# An antibody against the strand surface of a TY-Chap domain

The antibody in this study covers a surface built mostly of β-strands on the TY-Chap N-terminal domain-containing protein from Nocardia nova. Exposed aromatic and aliphatic side chains lie there among small polar groups and several carboxylates. All structures and outcomes described here are computational predictions, and none comes from an assay.

Target sequence: MDEVVALVRRTLAATTGDGDDVAVLTAGAGFVQWLGYPDAVQIEITHPALAQRKSWWRRSSPPNPLREAKIAALTDLGFTQGPVNYGREISTTELDWDQIAAIIASVLDRVLDVRDADSISIETF

Starting heavy and light variable domains: VH: DVQLQESGPSLVKPSQTLSLTCSVTGDLISSDNWSWIRKFPGNRLEYMGYVLSNGKTNYNPSLKSRISITRDTSKNQYYLDLNSVTTEDTATYYCANNSGNYWGQGTLVTVSA VL: DIVLTQSPATLSVTPGNSVSLSCRASQSVSFLLHWYQQKSHESPRLLIKAEDKLVSGIPSRFSGSGSGTDFTLSINSVETEDFGMYFCQQFSGGTHTFGGGTKLEIK

Backbone model:
């Protein structure tokens, strides 16, 4: 976990200054992506387990404890469902970059099931 | 100075497997995510799929039953296999990194009897 | 399944004039909406990343705007090297999709 936090912190540093603007972190079937600013970050989360599936012969999907657990984790971490993905915008007036990195690492752990930093593929641009 | 180069046959017969190689220099294939994209006659682009730095893949659902993307990190290459081709698979095929910063020059593959 | 519709299909312009190219999504997309240029016999080149971020090395006459479903690529004072195809592309945490393209040609 500390290694994941450190990886996220370095990626935030690379995307919130004069360099790159975007990060996409891929772990398994899930994605954590953000748009960086000098004093803020706009974060979005995607995972297939968050999808609500409906069948043409059913009014509602069966209960999905995995989906509910991931939604609970996102809610606990301050994320809300937007038009496309779960998201959160965090200003450095609210939390410092170390605290923001810890939140993102918690999403990677609790939502994307990351167990070590080597399982994360990173794109910055 | 990352460079990508597609290679493989320019002519494939219907029902066969189209197999292409992307050779990467200037970066390690294990340090990025890599895509295959194709351009049809008439200039339409289609994103085919990608392979992650850890070797896992993500495919366009329309191709999922026919496509395979693999890699060989010792040769710094990744590959496209597209099974059961038809004339509608005639296109220029590109390899690229996922962020779109680096592209190969493209290779035309014609599917014809 | 997200469809990106680009308009117009062909745009004729005299060099020196400014143009706007449209990309409309069939449903809301994430902020990862990108613009590519492809000139004849060349590979695509990334111009704009994440709606409005100019890629390093791309001339400042290119700009992007929009969010959600409606996006615009603007070229201020078109130069002769700008003629070619322009594509939008999106990623919303699933699959990548391209728009149908706009051909920019000399009037």
């Amino acid at each position: 976990m500390d290694e994941v936090v450190a990886l996220v912190r370095r990626t935030l540093a690379a995307t919130t200054g004069d360099g790159d603007d975007v990060a996409v972190l891929t772990a398994g079937a899930g994605f954590v992506q953000w748009l960086g600013y000098p004093d803020a970050v706009q974060i979005e989360i995607t995972h297939p387990a968050l999808a609500q599936r409906k069948s043409w012969w059913r009014r509602s999907s069966p209960p999905n404890p995995l989906r509910e657990a991931k939604i609970a984790a996102l809610t606990d971490l301050g994320f809300t469902q937007g038009p496309v993905n779960y998201g959160r915008e965090i200003s450095t007036t609210e939390l410092d970059w170390d605290q923001i990195a810890a939140i993102i690492a918690s999403v990677l752990d609790r939502v994307l099931d990351v167990r070590d930093a080597d399982s994360i593929s990173i794109e910055t641009f | 100075d990352v460079q990508l180069q597609e290679s493989g046959p320019s002519l494939v017969k219907p029902s066969q497997t189209l197999s292409l190689t992307c050779s990467v220099t200037g970066d390690l294939i294990s340090s990025d995510n890599w895509s295959w994209i194709r351009k049809f006659p008439g200039n339409r682009l289609e994103y085919m799929g990608y392979v992650l730095s850890n070797g896992k893949t993500n495919y366009n659902p329309s191709l999922k039953s026919r496509i395979s993307i693999t890699r060989d990190t010792s040769k710094n290459q990744y590959y496209l296999d597209l099974n059961s081709v038809t004339t509608e698979d005639t296109a220029t095929y590109y390899c690229a990194n996922n962020s779109g910063n680096y592209w190969g020059q493209g290779t035309l593959v014609t599917v014809s009897a | 399944d997200i469809v990106l519709t680009q308009s117009p299909a062909t745009l004729s312009v005299t060099p020196g004039n400014s143009v706007s190219l449209s990309c409309r999504a069939s449903q809301s997309v994430s902020f990862l909406l990108h613009w590519y240029q492809q000139k004849s016999h060349e590979s695509p080149r990334l111009l704009i990343k994440a709606e409005d971020k100019l890629v390093s090395g791309i001339p400042s006459r290119f700009s992007g705007s929009g969010s959600g479903t409606d996006f615009t690529l603007s070229i201020n004072s078109v130069e002769t090297e700008d003629f070619g195809m322009y594509f939008c592309q999106q990623f919303s945490g699933g699959t990548h999709t391209f728009g149908g393209g706009t051909k920019l040609e000399i009037k």

Numbering is sequential along each chain, not by an antibody convention. At the outset, the heavy chain lies over target Thr26, Ser121, Glu123 and Phe125. The light chain covers target Phe31, Gln33, Trp34, Leu35 and Glu44, shares Phe125, and forms a salt bridge from its Lys49 to target Asp21. Each design is made from and compared with the template, the best sequence so far.

## 1. Heavy D32S and light S28D

Heavy Asp32 only grazes target Glu123, and light Ser28 brushes target Pro83 and Val84. Mutating both is predicted to be deleterious, so the starting sequence remains the template. Heavy Ser32 makes no lasting contact, while light Asp28 rests against target Val84. A carboxylate beside a nonpolar side chain may lose hydration without gaining a partner, but either mutation could be responsible.

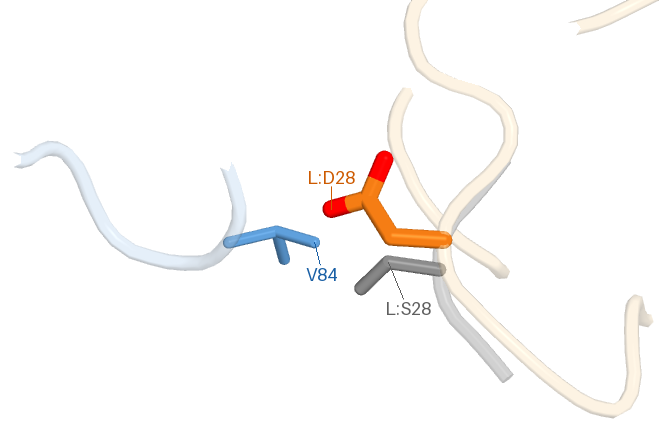
Light S28D near target Val84, with the old binder laid onto the new pose, the old side chain in gray, the new in orange and the target in blue. Dashes in these pictures mark polar contacts in a single prediction; the text counts only contacts that most of the models share.

## 2. Light L32E and F91L

Light Leu32 lies against target Gln33, and light Phe91 meets the ring of target Phe31. With glutamate and leucine in their places, the antibody is far less likely to bind, by the model, and the pair is dropped. No reliable arrangement of the complex emerges. Burying a charge and giving up an aromatic pairing are both plausible costs.

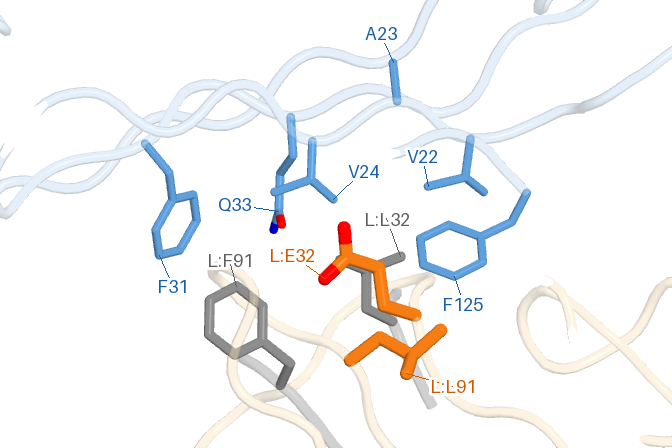
Light L32E and F91L with target Val24, Phe31, Gln33 and Phe125.

## 3. Heavy S53T and N58F

Heavy Ser53 hydrogen-bonds to target Ser121, while heavy Asn58 hardly reaches target Phe31. The two mutations are expected to help, and this design becomes the template. Heavy Thr53 keeps the hydrogen bond, heavy Phe58 settles against target Thr26 and Phe31, and heavy Lys56 now meets target Gly28. The ring probably covers nonpolar surface that the amide left open, although threonine may also contribute.

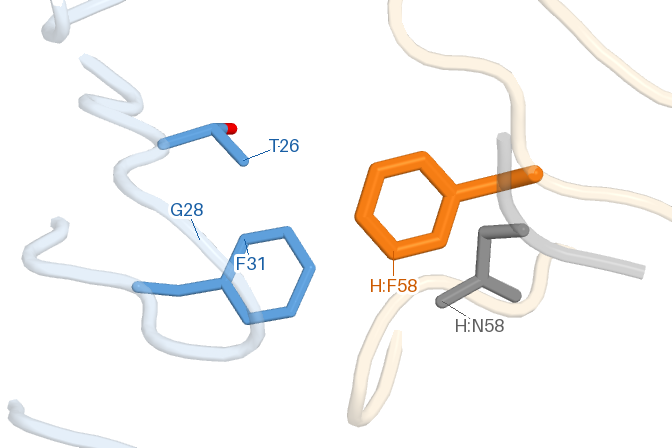
Heavy N58F with target Thr26, Gly28 and Phe31.

## 4. Heavy F58M and light V29L

These mutations replace heavy Phe58, which covers target Thr26 and Phe31, and light Val29, which skims target Val84. They are predicted to be strongly deleterious, and the template stands. The model cannot place this antibody with confidence. Flexible methionine may be a poor substitute for a flat ring, or the larger leucine may distort the first light-chain loop.

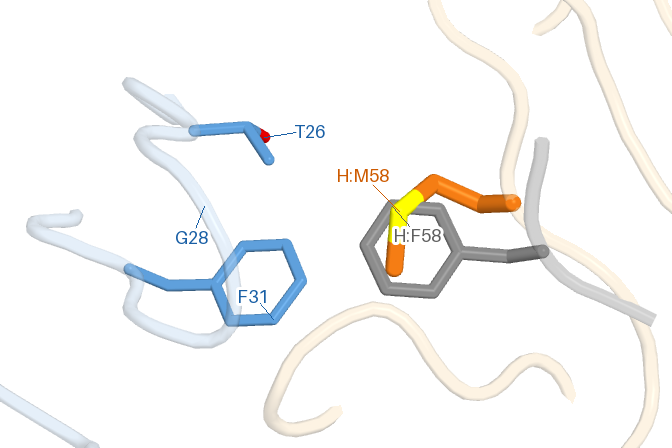
Heavy F58M with target Thr26, Gly28 and Phe31.

## 5. Heavy N33Q and N98F

In the template, heavy Asn33 hydrogen-bonds to target Ser121 and Glu123, and heavy Asn98 also bonds to Glu123. The double mutant is more likely to bind, by the model, and both mutations are carried forward.

Heavy Gln33 keeps the bond to target Ser121 and makes a backbone hydrogen bond with Glu123, while heavy Thr53 adds one with Ser121. Heavy Phe98 gives up a hydrogen bond but lies against target Glu123 and Phe125. Backbone bonding and extra aromatic contact may together outweigh that loss.

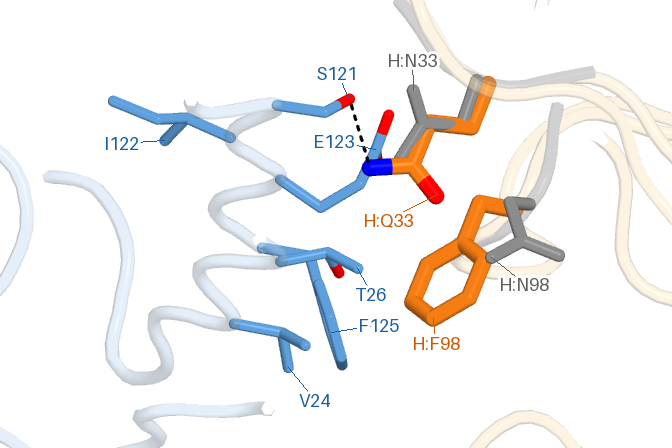
Heavy N33Q and N98F with target Ser121, Ile122, Glu123 and Phe125.

## 6. Light L33F

Light Leu33 has no persistent contact with the target. Phenylalanine here is predicted to be beneficial and joins the template. The new ring makes no lasting contact either, but neighboring light Leu32 now reaches target Val24. Position 33 usually faces the core of the light domain, so a larger side chain may act indirectly by repositioning the loop.

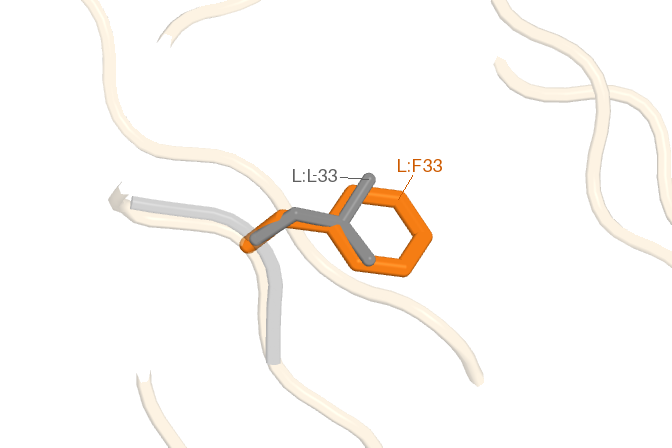
Light L33F, with no target residue near enough to be drawn.

## 7. Heavy Q33D and light F91Y

Heavy Gln33 bonds to target Ser121 and Glu123, and light Phe91 rests on target Phe31. Changing them to aspartate and tyrosine is expected to hurt greatly, and neither mutation is kept.

Heavy Asp33 retains the hydrogen bonds but brings a negative charge close to target Glu123, and heavy Thr53 loses its backbone bond. Light Tyr91 touches target Val24 as well as Phe31, while light Leu32 shifts from Val24 to Val22. Charge repulsion is a likely cause, though the added tyrosine hydroxyl may also cost something.

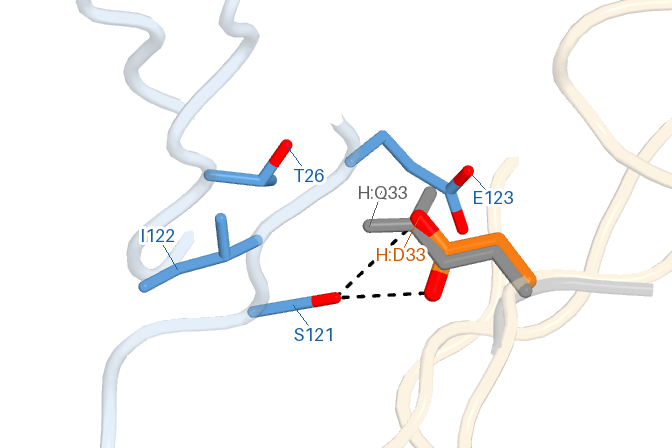
Heavy Q33D with target Thr26, Ser121, Ile122 and Glu123.

## 8. Heavy D32S and light F31H

Heavy Asp32 sits near the like charge of target Glu123. Light Phe31 spans target Gln33, Trp34, Leu35 and Glu44. By the model, this pair of mutations makes binding much less likely, leaving the template unchanged.

Heavy Ser32 removes the like charge, and light His31 gains a backbone hydrogen bond with target Glu44, but the histidine no longer covers Gln33 or Trp34. Light Ser30 loses its bond to Glu44, and contacts with target Val24 and Phe125 thin out. The smaller, more polar ring probably fills this site less well.

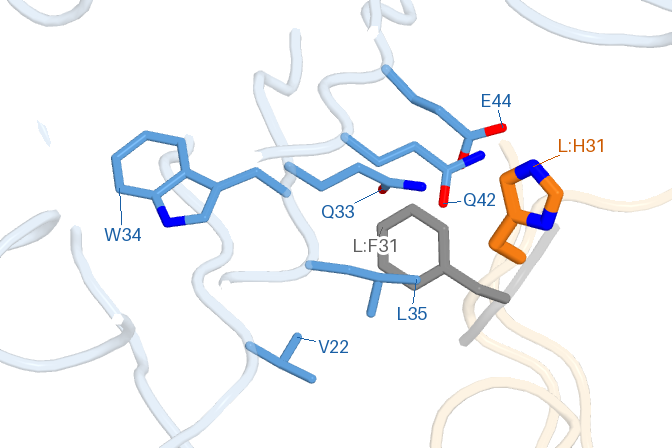
Light F31H with target Gln33, Trp34, Leu35 and Glu44.

## 9. Light S30Q and G93V

Light Ser30 hydrogen-bonds to both target Gln33 and Glu44, whereas light Gly93 makes only glancing contact with target Phe31 and Thr46. Enlarging both is predicted to be highly deleterious, and the design is set aside. It yields no dependable model of the complex. Glutamine may be too long for the serine's bonding geometry, and branched valine may strain the loop.

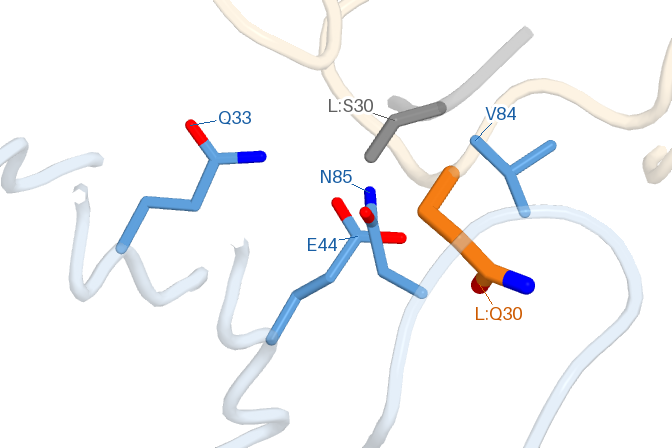
Light S30Q with target Gln33, Glu44, Val84 and Asn85.

## 10. Heavy Q33N and light S30R

Heavy Gln33, bonded to target Ser121 and Glu123, reverts to asparagine, while arginine replaces light Ser30 between target Gln33 and Glu44. The combination is expected to hurt severely and is discarded. Its placement on the target is uncertain. Since earlier templates accommodate heavy Asn33, the bulky arginine is the stronger suspect.

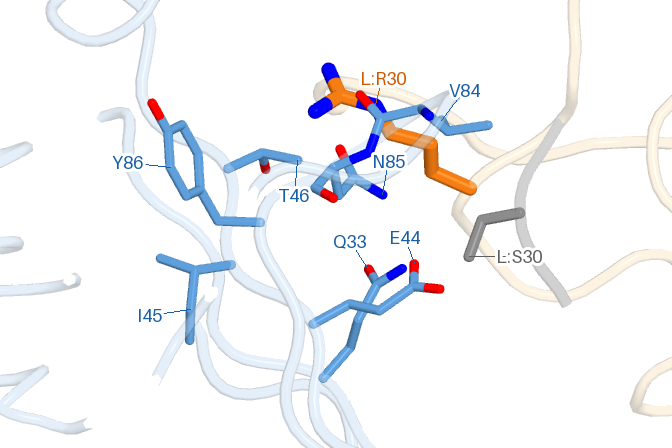
Light S30R, laid onto the template's pose, with target Gln33, Glu44, Thr46 and Val84.

## 11. Light S30T

This mutation adds one methyl group to the serine that bridges target Gln33 and Glu44. The design is less likely to bind, by the model, so serine stays. Light Thr30 still bonds to Gln33 and touches target Glu44 and Val84, but the hydrogen bond to Glu44 is gone. The methyl probably prevents the hydroxyl from serving both partners.

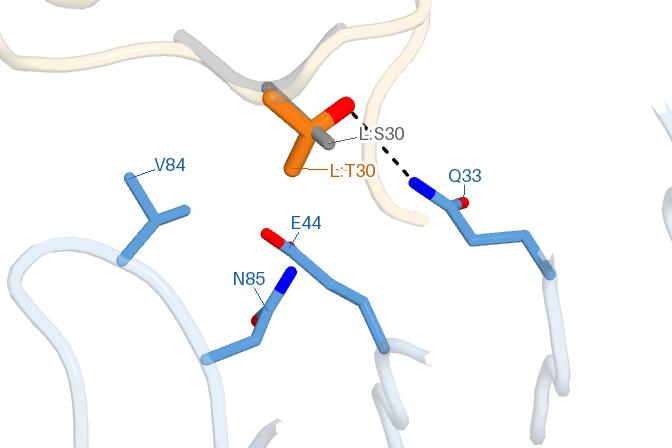
Light S30T with target Gln33, Glu44, Val84 and Asn85.

## 12. Light G93S

Light Gly93 lies at the fringe of target Phe31 and Thr46. Serine is predicted to be neutral, and the template keeps glycine. The same faint contacts remain, suggesting room for a small side chain but little for its hydroxyl to gain.

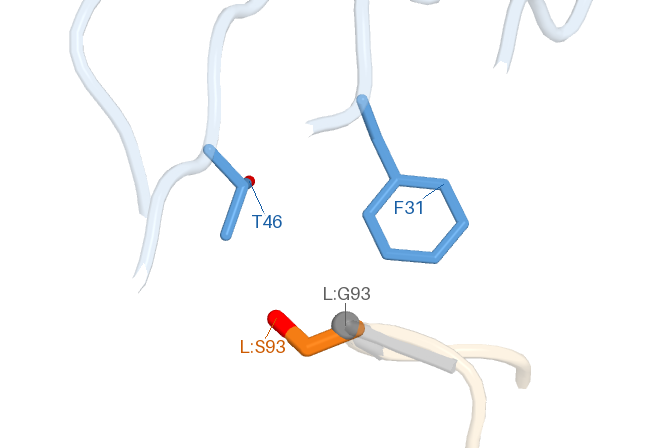
Light G93S with target Phe31 and Thr46.

## 13. Light S30R

Here arginine alone replaces the serine bonded to target Gln33 and Glu44. The mutation is predicted to be strongly deleterious and is not retained. Again the model finds no convincing complex, so this mutation could by itself account for design 10. Although arginine complements glutamate in charge, the site appears to need a small, precisely placed hydroxyl.

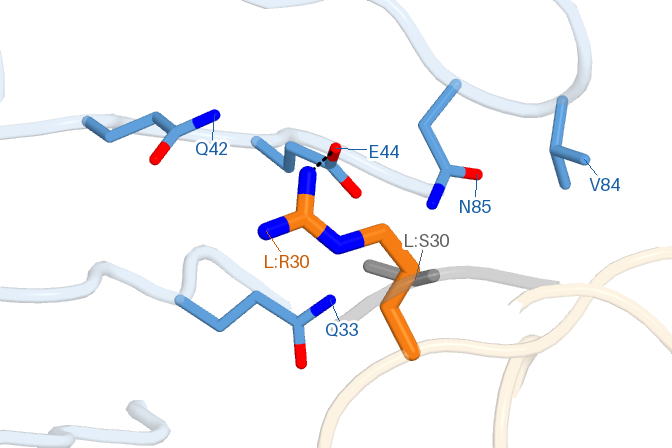
Light S30R with target Gln33, Gln42, Glu44, Val84 and Asn85.

## 14. Light F31I

Isoleucine replaces the ring that covers target Gln33, Trp34, Leu35 and Glu44. This is expected to hurt considerably, and phenylalanine remains. Light Ile31 keeps three of these partners and adds a backbone hydrogen bond with Glu44, but loses Gln33. As in design 8, light Ser30 also loses its bond to Glu44. Hydrophobicity alone seems insufficient: the broad ring may both fill the site and position the adjacent serine.

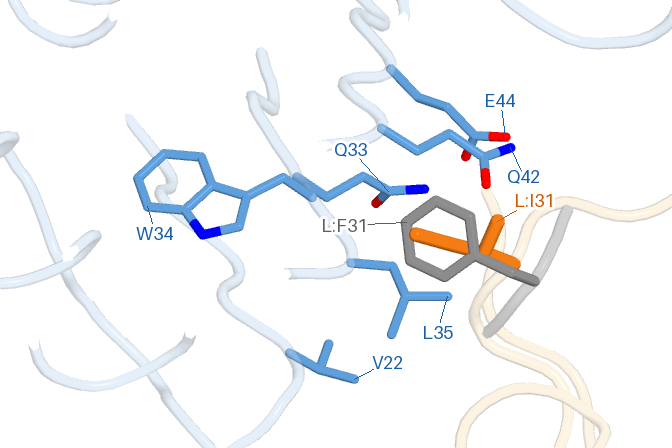
Light F31I with target Gln33, Trp34, Leu35 and Glu44.

## 15. Heavy D32G and light S28M

Heavy Asp32 lies close to target Glu123, and light Ser28 just reaches target Val84. The model rates the double mutant less likely to bind, and the template holds. Light Met28 meets target Pro83, but heavy Gly32 makes no stable contact, and heavy Gln33 loses its backbone bond and packing with Glu123. Glycine may loosen the loop, though its effect cannot be separated from that of methionine.

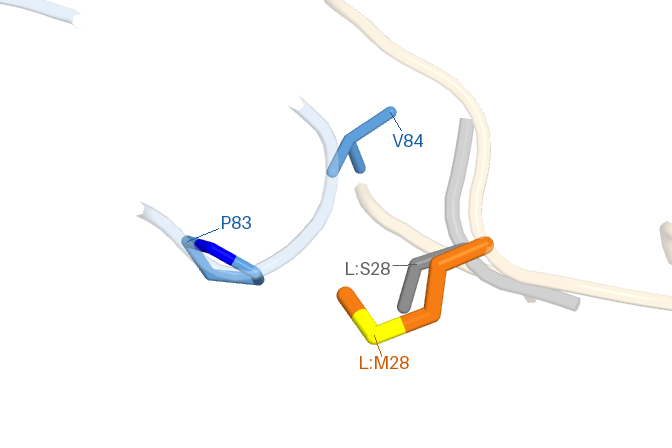
Light S28M with target Pro83 and Val84.

## 16. Heavy F58A and F98L

Heavy Phe58 covers target Thr26 and Phe31, and heavy Phe98 covers target Glu123 and Phe125. Removing both rings is predicted to be very deleterious, so both stay. Heavy Ala58 has no lasting contact, heavy Leu98 only grazes Glu123, and heavy Gln33 loses its backbone bond. Heavy Ser99 now touches Glu123, which apparently cannot make up for the lost aromatic surface.

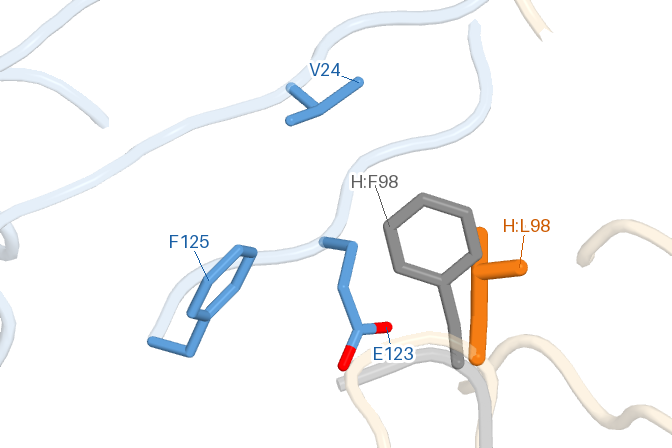
Heavy F98L with target Val24, Glu123 and Phe125.

## The resulting antibody

Design 6 is the best overall, carrying heavy N33Q, S53T, N58F and N98F with light L33F. By the model, it is far more likely to bind than the starting antibody, and its interface is predicted with confidence.

Final sequences: VH: DVQLQESGPSLVKPSQTLSLTCSVTGDLISSDQWSWIRKFPGNRLEYMGYVLTNGKTFYNPSLKSRISITRDTSKNQYYLDLNSVTTEDTATYYCANFSGNYWGQGTLVTVSA VL: DIVLTQSPATLSVTPGNSVSLSCRASQSVSFLFHWYQQKSHESPRLLIKAEDKLVSGIPSRFSGSGSGTDFTLSINSVETEDFGMYFCQQFSGGTHTFGGGTKLEIK

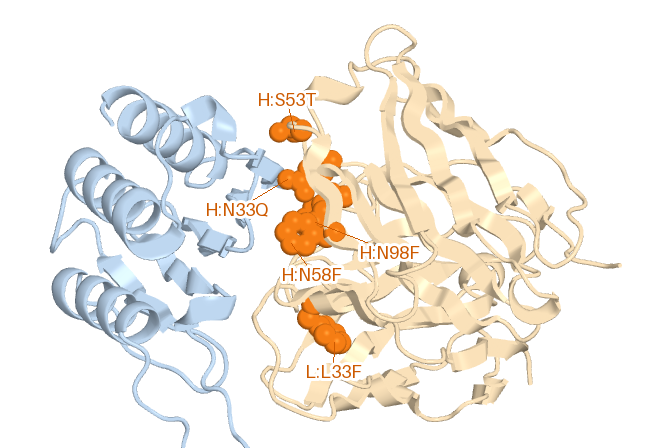
The final complex, with the target in pale blue, the antibody in pale orange and side chains that differ from the start as orange spheres.

## What this surface asks of a binder

The predictions favor aromatic rings over the exposed strands: light Phe31 across target Gln33, Trp34 and Leu35, heavy Phe58 and light Phe91 at target Phe31, and heavy Phe98 at target Phe125. Among these, only light Phe31 is tested alone. Light Phe33 appears to assist from behind, bringing light Leu32 onto target Val24.

Between the rings, they favor neutral hydrogen-bonding groups of the right length: light Ser30 for target Gln33 and Glu44, and heavy Gln33 and Thr53 for target Ser121, with the glutamine also engaging Glu123. The salt bridge from light Lys49 to target Asp21 persists but is never tested by mutation.

The predictions argue against enlarging light Ser30, shrinking the contact rings and, less conclusively, placing acids at heavy 33 or light 32. Designs that remove heavy Asp32 show no advantage despite its nearness to target Glu123, though each carries a second mutation. Extra contacts at the rim are not enough to improve a design, and the favored ones preserve both the aromatic cover and the hydrogen bonds beside it.